Q: The target is a bacterial DUF559 domain-containing protein: MPRNTIIPYNPKLKQFARDLRNNSTLSEVLLWRQIKGQKLGYEFHRQVPIDEFIVDFYCHELMLAIEIEGSSHNDKYDYDMNRQTNLQDLGVKFIRFSDVDVKKNMTGVLSALKNKIDEIVRTSPSVPLQRGI

The starting design is a minibinder of 91 residues: MSIFKKIGLLFKALYKLIVKLKKLGLFSPKVVEVLAEDREFRLLMEHLVTVVMESKGEINEEVEQTVDLLVDAAMDNDDVQEVVEEIEENQ

A model of the two together, with the target as the first chain:
């Protein structure tokens, strides 16, 4: 498999990320149980430090961040737009879901996520095809 | 509608969960103790109560899916697996 791109992160975020994992919200638990164990064909991790930020879920191979709005993330006023722009400049792709959608429309969430993954794979030929057969 | 119907429905949902856990060997006093202290399992249990209280007096698909998530969380719990292995080794 090709090597994943590694984005440096502030090491001080390690403990904060562990704290976030230990204090998961319901929406984070619901979504995690749908994507863990490469259930979508790619490995995701929870509460991943990247640069100066922590993203809710991240796949290194796709460089794809999944964010649940209103969940446990470091939200300091108007930093969300700067956060996304900074990470996008580093090659990170984003998909966002509302807390309500995760709780009440998981089918729609998973469909949108699958479509995003397919888009990334189609437009980034160096990214491997879905694993397992 | 009636709180008594909703309580009865909750017991039905809990019974489904218990039956499924028993079939998998995941319903012993030690296992239950581990699950009761697990944050993700507690969140899913609270969700089960919420979904039951929002239902219209029958086990619906959302209740069934939440029961299945609880079973999956129990099977996937590392501390539960450790307890099961200790029980088997001491027999």
């Amino acid at each position: 498999m090709p090597r994943n791109t590694i984005i440096p992160y502030n090491p001080k975020l390690k403990q904060f990320a562990r704290d976030l994992r230990n204090n998961s919200t319901l929406s984070e638990v619901l979504l995690w149980r749908q994507i863990k164990g490469q259930k979508l064909g790619y490995e995701f991790h929870r509460q991943v430090p990247i640069d100066e930020f922590i993203v809710d879920f991240y796949c290194h191979e796709l460089m794809l961040a999944i964010e649940i709005e209103g969940s446990s993330h470091n939200d300091k006023y108007d930093y969300d737009m700067n956060r996304q722009t900074n990470l996008q400049d580093l090659g990170v792709k984003f998909i966002r879901f509302s807390d309500v959608d995760v709780k009440k429309n998981m089918t729609g969430v998973l469909s949108a996520l699958k479509n995003k993954i397919d888009e990334i794979v189609r437009t980034s030929p160096s990214v491997p095809l879905q694993r397992g057969i | 509608m009636s709180i008594f119907k909703k309580i009865g429905l909750l017991f039905k949902a809990l019974y489904k969960l218990i039956v499924k856990l028993k079939k998998l060997g995941l319903f012993s006093p030690k296992v239950v103790e581990v699950l009761a202290e697990d944050r993700e399992f507690r969140l899913l249990m609270e969700h089960l109560v919420t979904v039951v209280m929002e239902s219209k007096g029958e086990i619906n698909e959302e209740v069934e899916q939440t029961v299945d998530l609880l079973v999956d969380a129990a099977m996937d719990n590392d501390d539960v697996q450790e307890v099961v292995e200790e029980i088997e080794e001491n027999q």

Where do they meet?

A: Binder helices 3 and 4 cover a hydrophobic patch formed by the target's L26, V29 and L30. Around it lie a polar target loop, including N23 and S24, and the target's positively charged R33, K36, R46 and K104. All structures and binding outcomes here are computed, not measured. Each step is compared with the template, the best design so far.

Q: What does L69→F do in helix 4?

A: It is predicted to be helpful, and F69 enters the template. Leucine only grazes the target's L30, R33 and Q34, whereas phenylalanine rests against all three. The larger ring probably fills spare room, although binder D72 loses a backbone hydrogen bond to target R33.

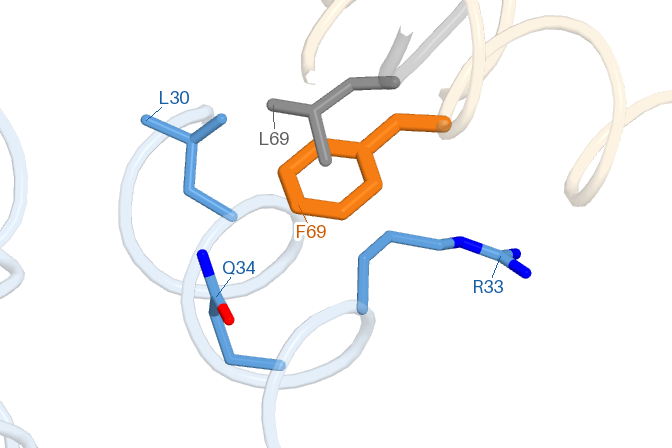
L69→F, with the old side chain gray, the new one orange, and target L30, R33 and Q34 blue. The close-ups each come from a single predicted structure, whose polar contacts are dashed; some don't hold up in repeat predictions, and the text doesn't count them.

Q: And E62→K, in the same helix?

A: The prediction is harmless, with no real gain, so the template stays. Glutamate brushes target K103 and lysine brushes target K104. Contacts this marginal may explain why reversing the charge matters little.

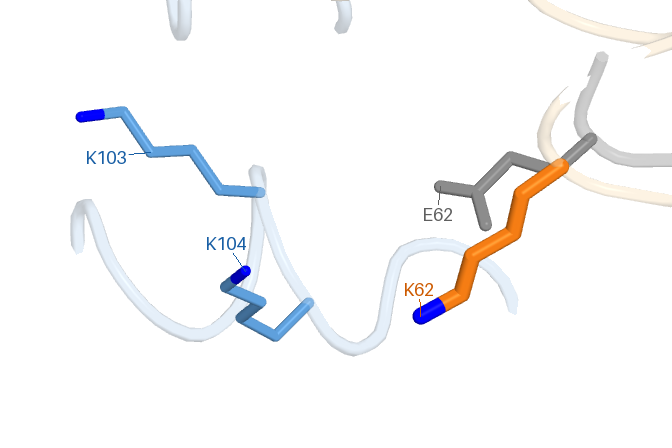
E62→K beside target K103 and K104.

Q: What about R39→H/Q65→M/F69→I/D76→Q, across helices 3 and 4?

A: Together they are predicted to be very harmful. In the template, binder R39 holds target N23 and S24, Q65 skims target Q34, F69 supplies its ring, and D76 forms salt bridges with target R33 and K36. The variant cannot be placed reliably, and no single substitution can be blamed.

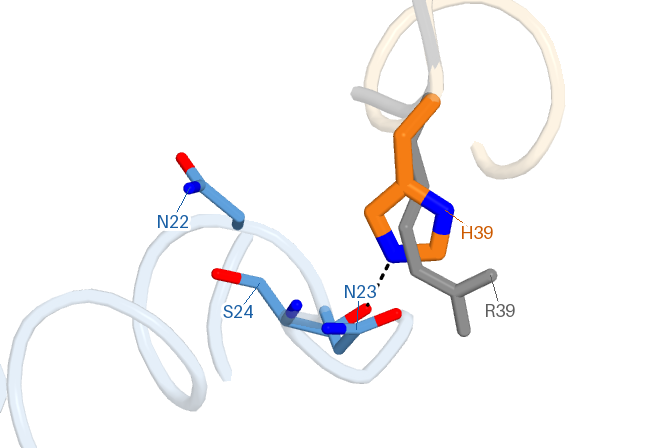
R39→H near target N22, N23 and S24.

Q: How does H47→F fare in helix 3?

A: It comes out as strongly harmful in the predictions. Both rings lie against target L26 and L30. Phenylalanine might seem a natural partner for leucines, and the contacts do not explain the loss.

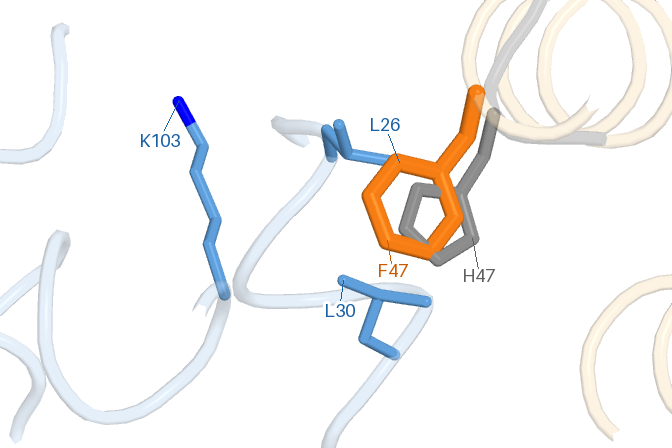
H47→F with target L26, L30 and K103.

Q: What happens with G57→E, in a binder loop?

A: This substitution is predicted to be helpful and joins F69 in the template. Neither residue keeps contact with the target, so there is no direct explanation. Extra negative charge might suit the positive site, but that is conjecture.

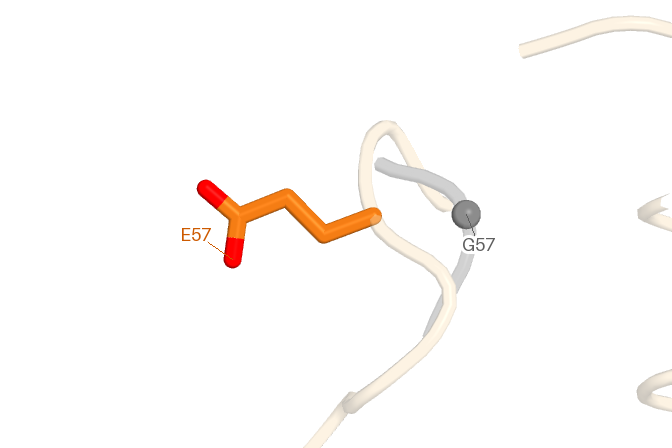
G57→E, with no target residue near enough to draw.

Q: And L43→V, in helix 3?

A: The modelled effect is very harmful. Leucine sits against target T25 and L26, while valine meets L26 and V29. Binder R39 gains contact with target N22, but binder H47 loses target L30 and binder F69 loses target Q34. The shorter, beta-branched side chain may change how both helices settle.

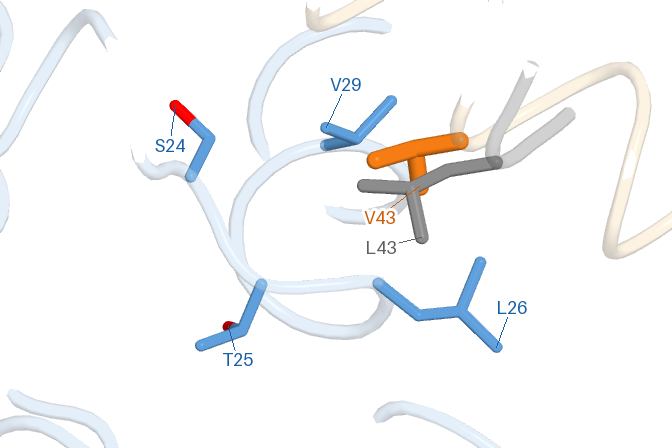
L43→V among target S24, T25, L26 and V29.

Q: What comes of R39→H/L43→N/F69→Q/D76→V?

A: This set is predicted to be severely harmful, leaving no trustworthy arrangement of the complex. Polar amides replace binder L43 and F69, which cover target L26 and L30, and valine cannot keep the salt bridges to target R33 and K36. Any of these, or losing the arginine, could contribute.

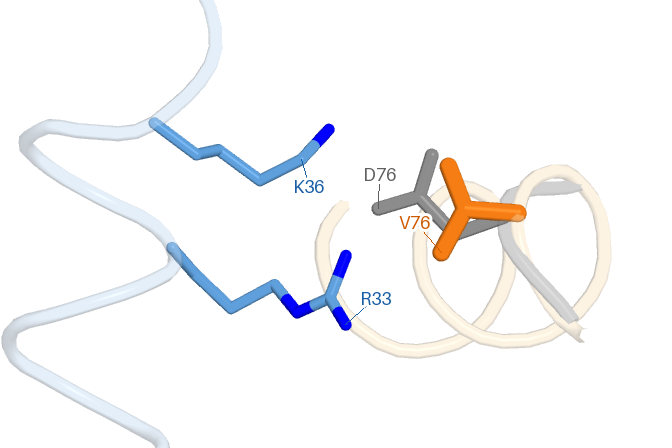
D76→V laid onto the template's pose, with target R33 and K36.

Q: How about R39→S/L43→N/H47→N/Q65→T?

A: Highly harmful, according to the prediction. The original helix 3 residues touch target N23 through L26, plus L30, while binder Q65 just reaches target Q34. Small polar replacements probably cover that surface poorly, though the variant's placement is too uncertain to show new contacts.

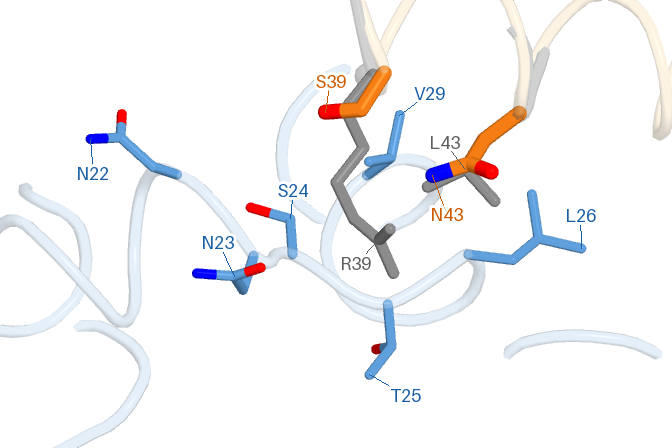
L43→N and R39→S overlaid on the template's pose, near target N23, S24, T25 and L26.

Q: What does R39→Y/E40→Q/E62→Q/A73→K do?

A: It is predicted to be very harmful, and no dependable binding geometry emerges. Binder E40 normally pairs with target R33 and R46 through salt bridges that neutral glutamine cannot make. Lysine at binder position 73 would also put positive charge near target R33. Both are plausible causes, but neither is isolated.

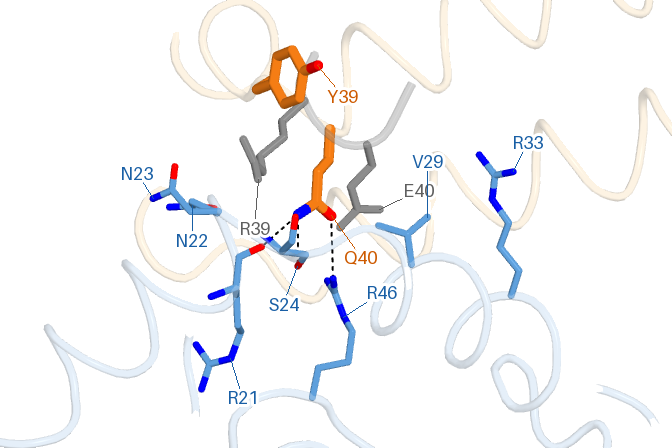
E40→Q and R39→Y with target N23, S24, V29, R33 and R46.

Q: And E40→T/L43→I/E62→R/F69→M?

A: A strongly harmful result is predicted. Binder T40 lacks glutamate's salt bridges and only grazes target V29 and R33. Binder I43 trades target T25 for V29, and M69 loses target Q34. There are gains too: binder R62 hydrogen-bonds to the backbone of target K103 and leans on K104, while binder D72 adds a backbone hydrogen bond to target R33 and a salt bridge to target K39. These apparently cannot offset the losses.

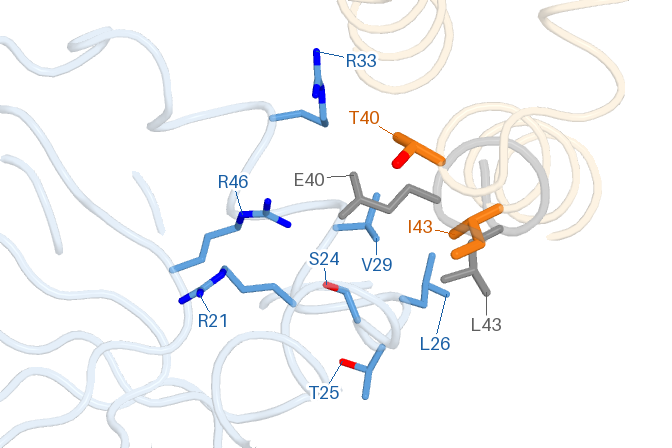
L43→I and E40→T with target T25, L26, V29, R33 and R46.

Q: What is the effect of F69→E alone?

A: It is predicted to be very harmful. Glutamate replaces the ring's packing with a salt bridge to target R33 and a hydrogen bond to target Q34. Binder D72 regains its backbone bond to R33, while binder L43 loses target T25. The polar bonds probably do not repay the lost packing and the cost of stripping water from a charge.

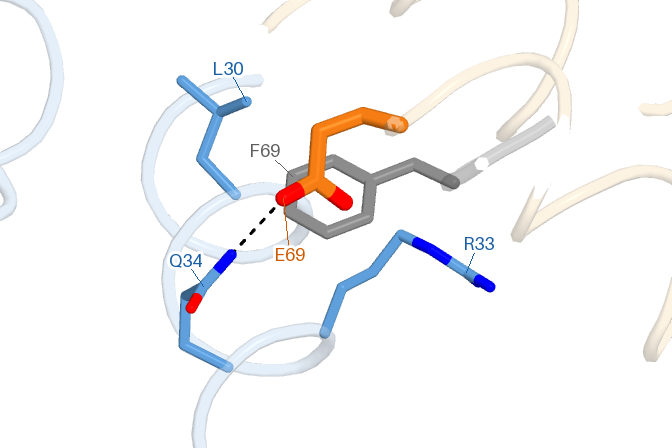
F69→E beside target L30, R33 and Q34.

Q: Where does R39→N/E40→S/Q65→N/D76→Y lead?

A: To a severely harmful prediction, with no convincing placement on the target. Binder E40 and D76 both disappear, taking away partners for target R33, R46 and K36. Weaker charge pairing is a likely contributor, although the other substitutions may share the blame.

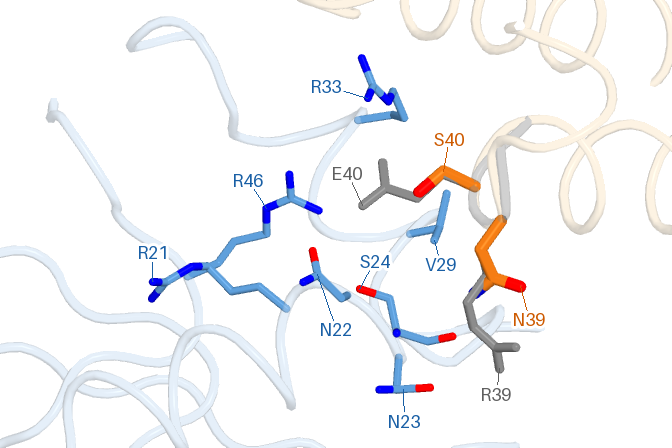
E40→S and R39→N laid onto the template's pose, near target N23, S24, R33 and R46.

Q: What about L43→E by itself?

A: That is predicted to be highly harmful. Leucine's fit against target T25 and L26 gives way to a complex too uncertain to read. Taken with valine's result, this suggests the position needs both leucine's shape and its nonpolar character.

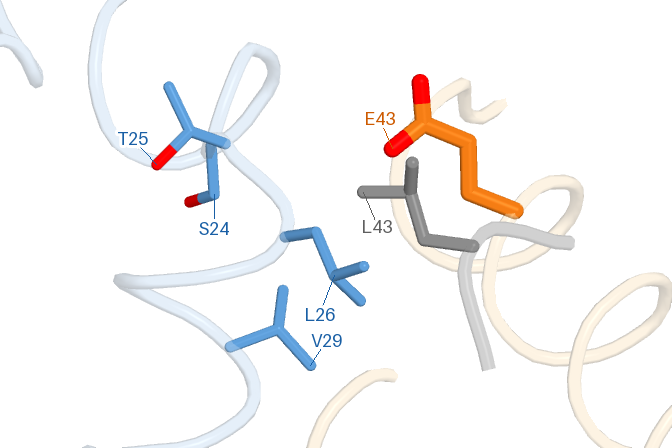
L43→E with target S24, T25, L26 and V29.

Q: How does N60→D/E62→K/Q65→E/D72→E fare?

A: The combination is predicted to be helpful, and all four enter the template. In helix 4, binder E65 hydrogen-bonds to target Q34, which glutamine hardly reaches. Binder E72 keeps a salt bridge to target R33 and switches its other partner from target K36 to K39. Binder D60, in a loop, and K62 make no lasting contact, and F69 loses target L30. Acids reaching the polar rim may explain the gain, but none earns individual credit.

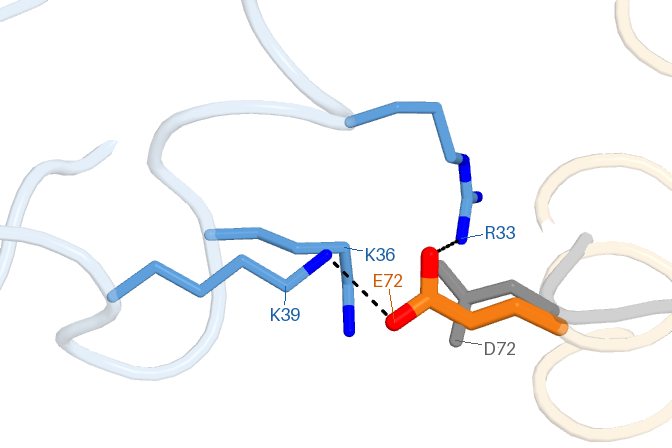
D72→E with target R33, K36 and K39.

Q: And K5→E, in helix 1?

A: It is predicted to be harmless, making little difference, and is not kept. Neither side chain holds any contact with the target, and added negative charge evidently does not help everywhere.

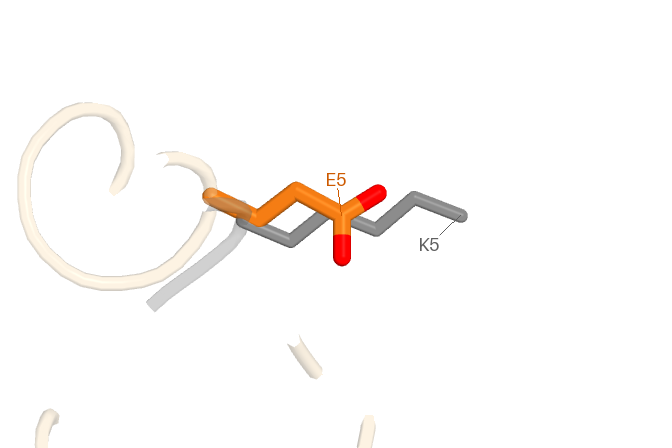
K5→E, with no target residue close enough to appear.

Q: What follows from R39→A/E40→D/E54→L/A73→L?

A: The computed outcome is very harmful, and the binder's position becomes uncertain. Alanine cannot reproduce arginine's hydrogen bond to the backbone of target S24, and aspartate has less reach toward target R33 and R46. Binder L54 cannot form the salt bridge to target K104, while L73 adds bulk beside target R33. Their effects cannot be separated.

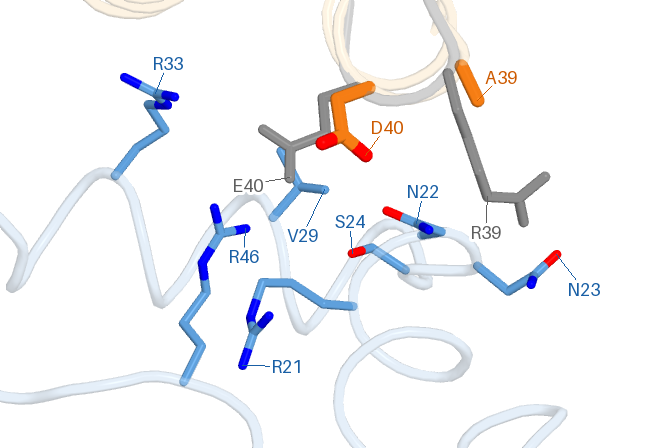
E40→D and R39→A overlaid on the template's pose, with target N23, S24, R33 and R46.

Q: What does D78→E do in helix 5?

A: The prediction is harmless but no better, so the template keeps D78. Both residues carry the same charge, and neither steadily touches the target.

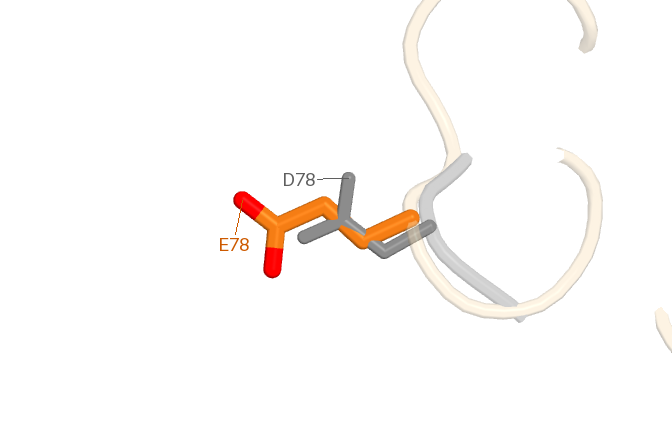
D78→E, with no target residue within drawing range.

Q: Which design is best overall?

A: The one carrying G57→E/N60→D/E62→K/Q65→E/L69→F/D72→E, which is predicted to be far better than the start and has a confidently modelled interface: MSIFKKIGLLFKALYKLIVKLKKLGLFSPKVVEVLAEDREFRLLMEHLVTVVMESKEEIDEKVEETVDFLVEAAMDNDDVQEVVEEIEENQ

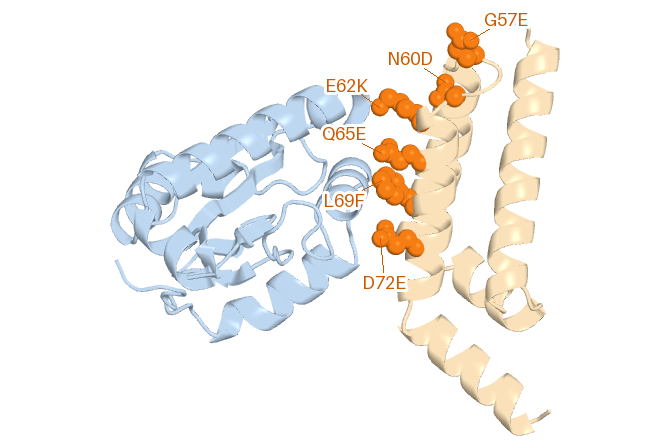
The final complex, with the target pale blue, the binder pale orange and the side chains changed from the start as orange spheres.

Q: So what does this target want from a binder?

A: The predictions favor a closely fitted center. Binder L43 lies against target T25 and L26, binder L44 against target V29, and binder H47 against target L26 and L30, with the ring of binder F69 on target R33 and Q34. Single substitutions support leucine at 43, histidine at 47 and phenylalanine at 69, while position 44 is untested.

Around that center, they favor acids facing the target's positive and polar residues. Binder E40 pairs with target R33 and R46, E54 with target K104, E65 with target Q34, E72 with target R33 and K39, and D76 with target R33 and K36. Binder R39 holds the target loop at N23 and S24. Support for these comes only from contacts and grouped substitutions, whereas binder E57 helps on its own without a steady contact.

The predictions argue against valine or glutamate at binder position 43, phenylalanine at 47, glutamate at 69, and giving up central packing or established salt bridges for new contacts at the edge.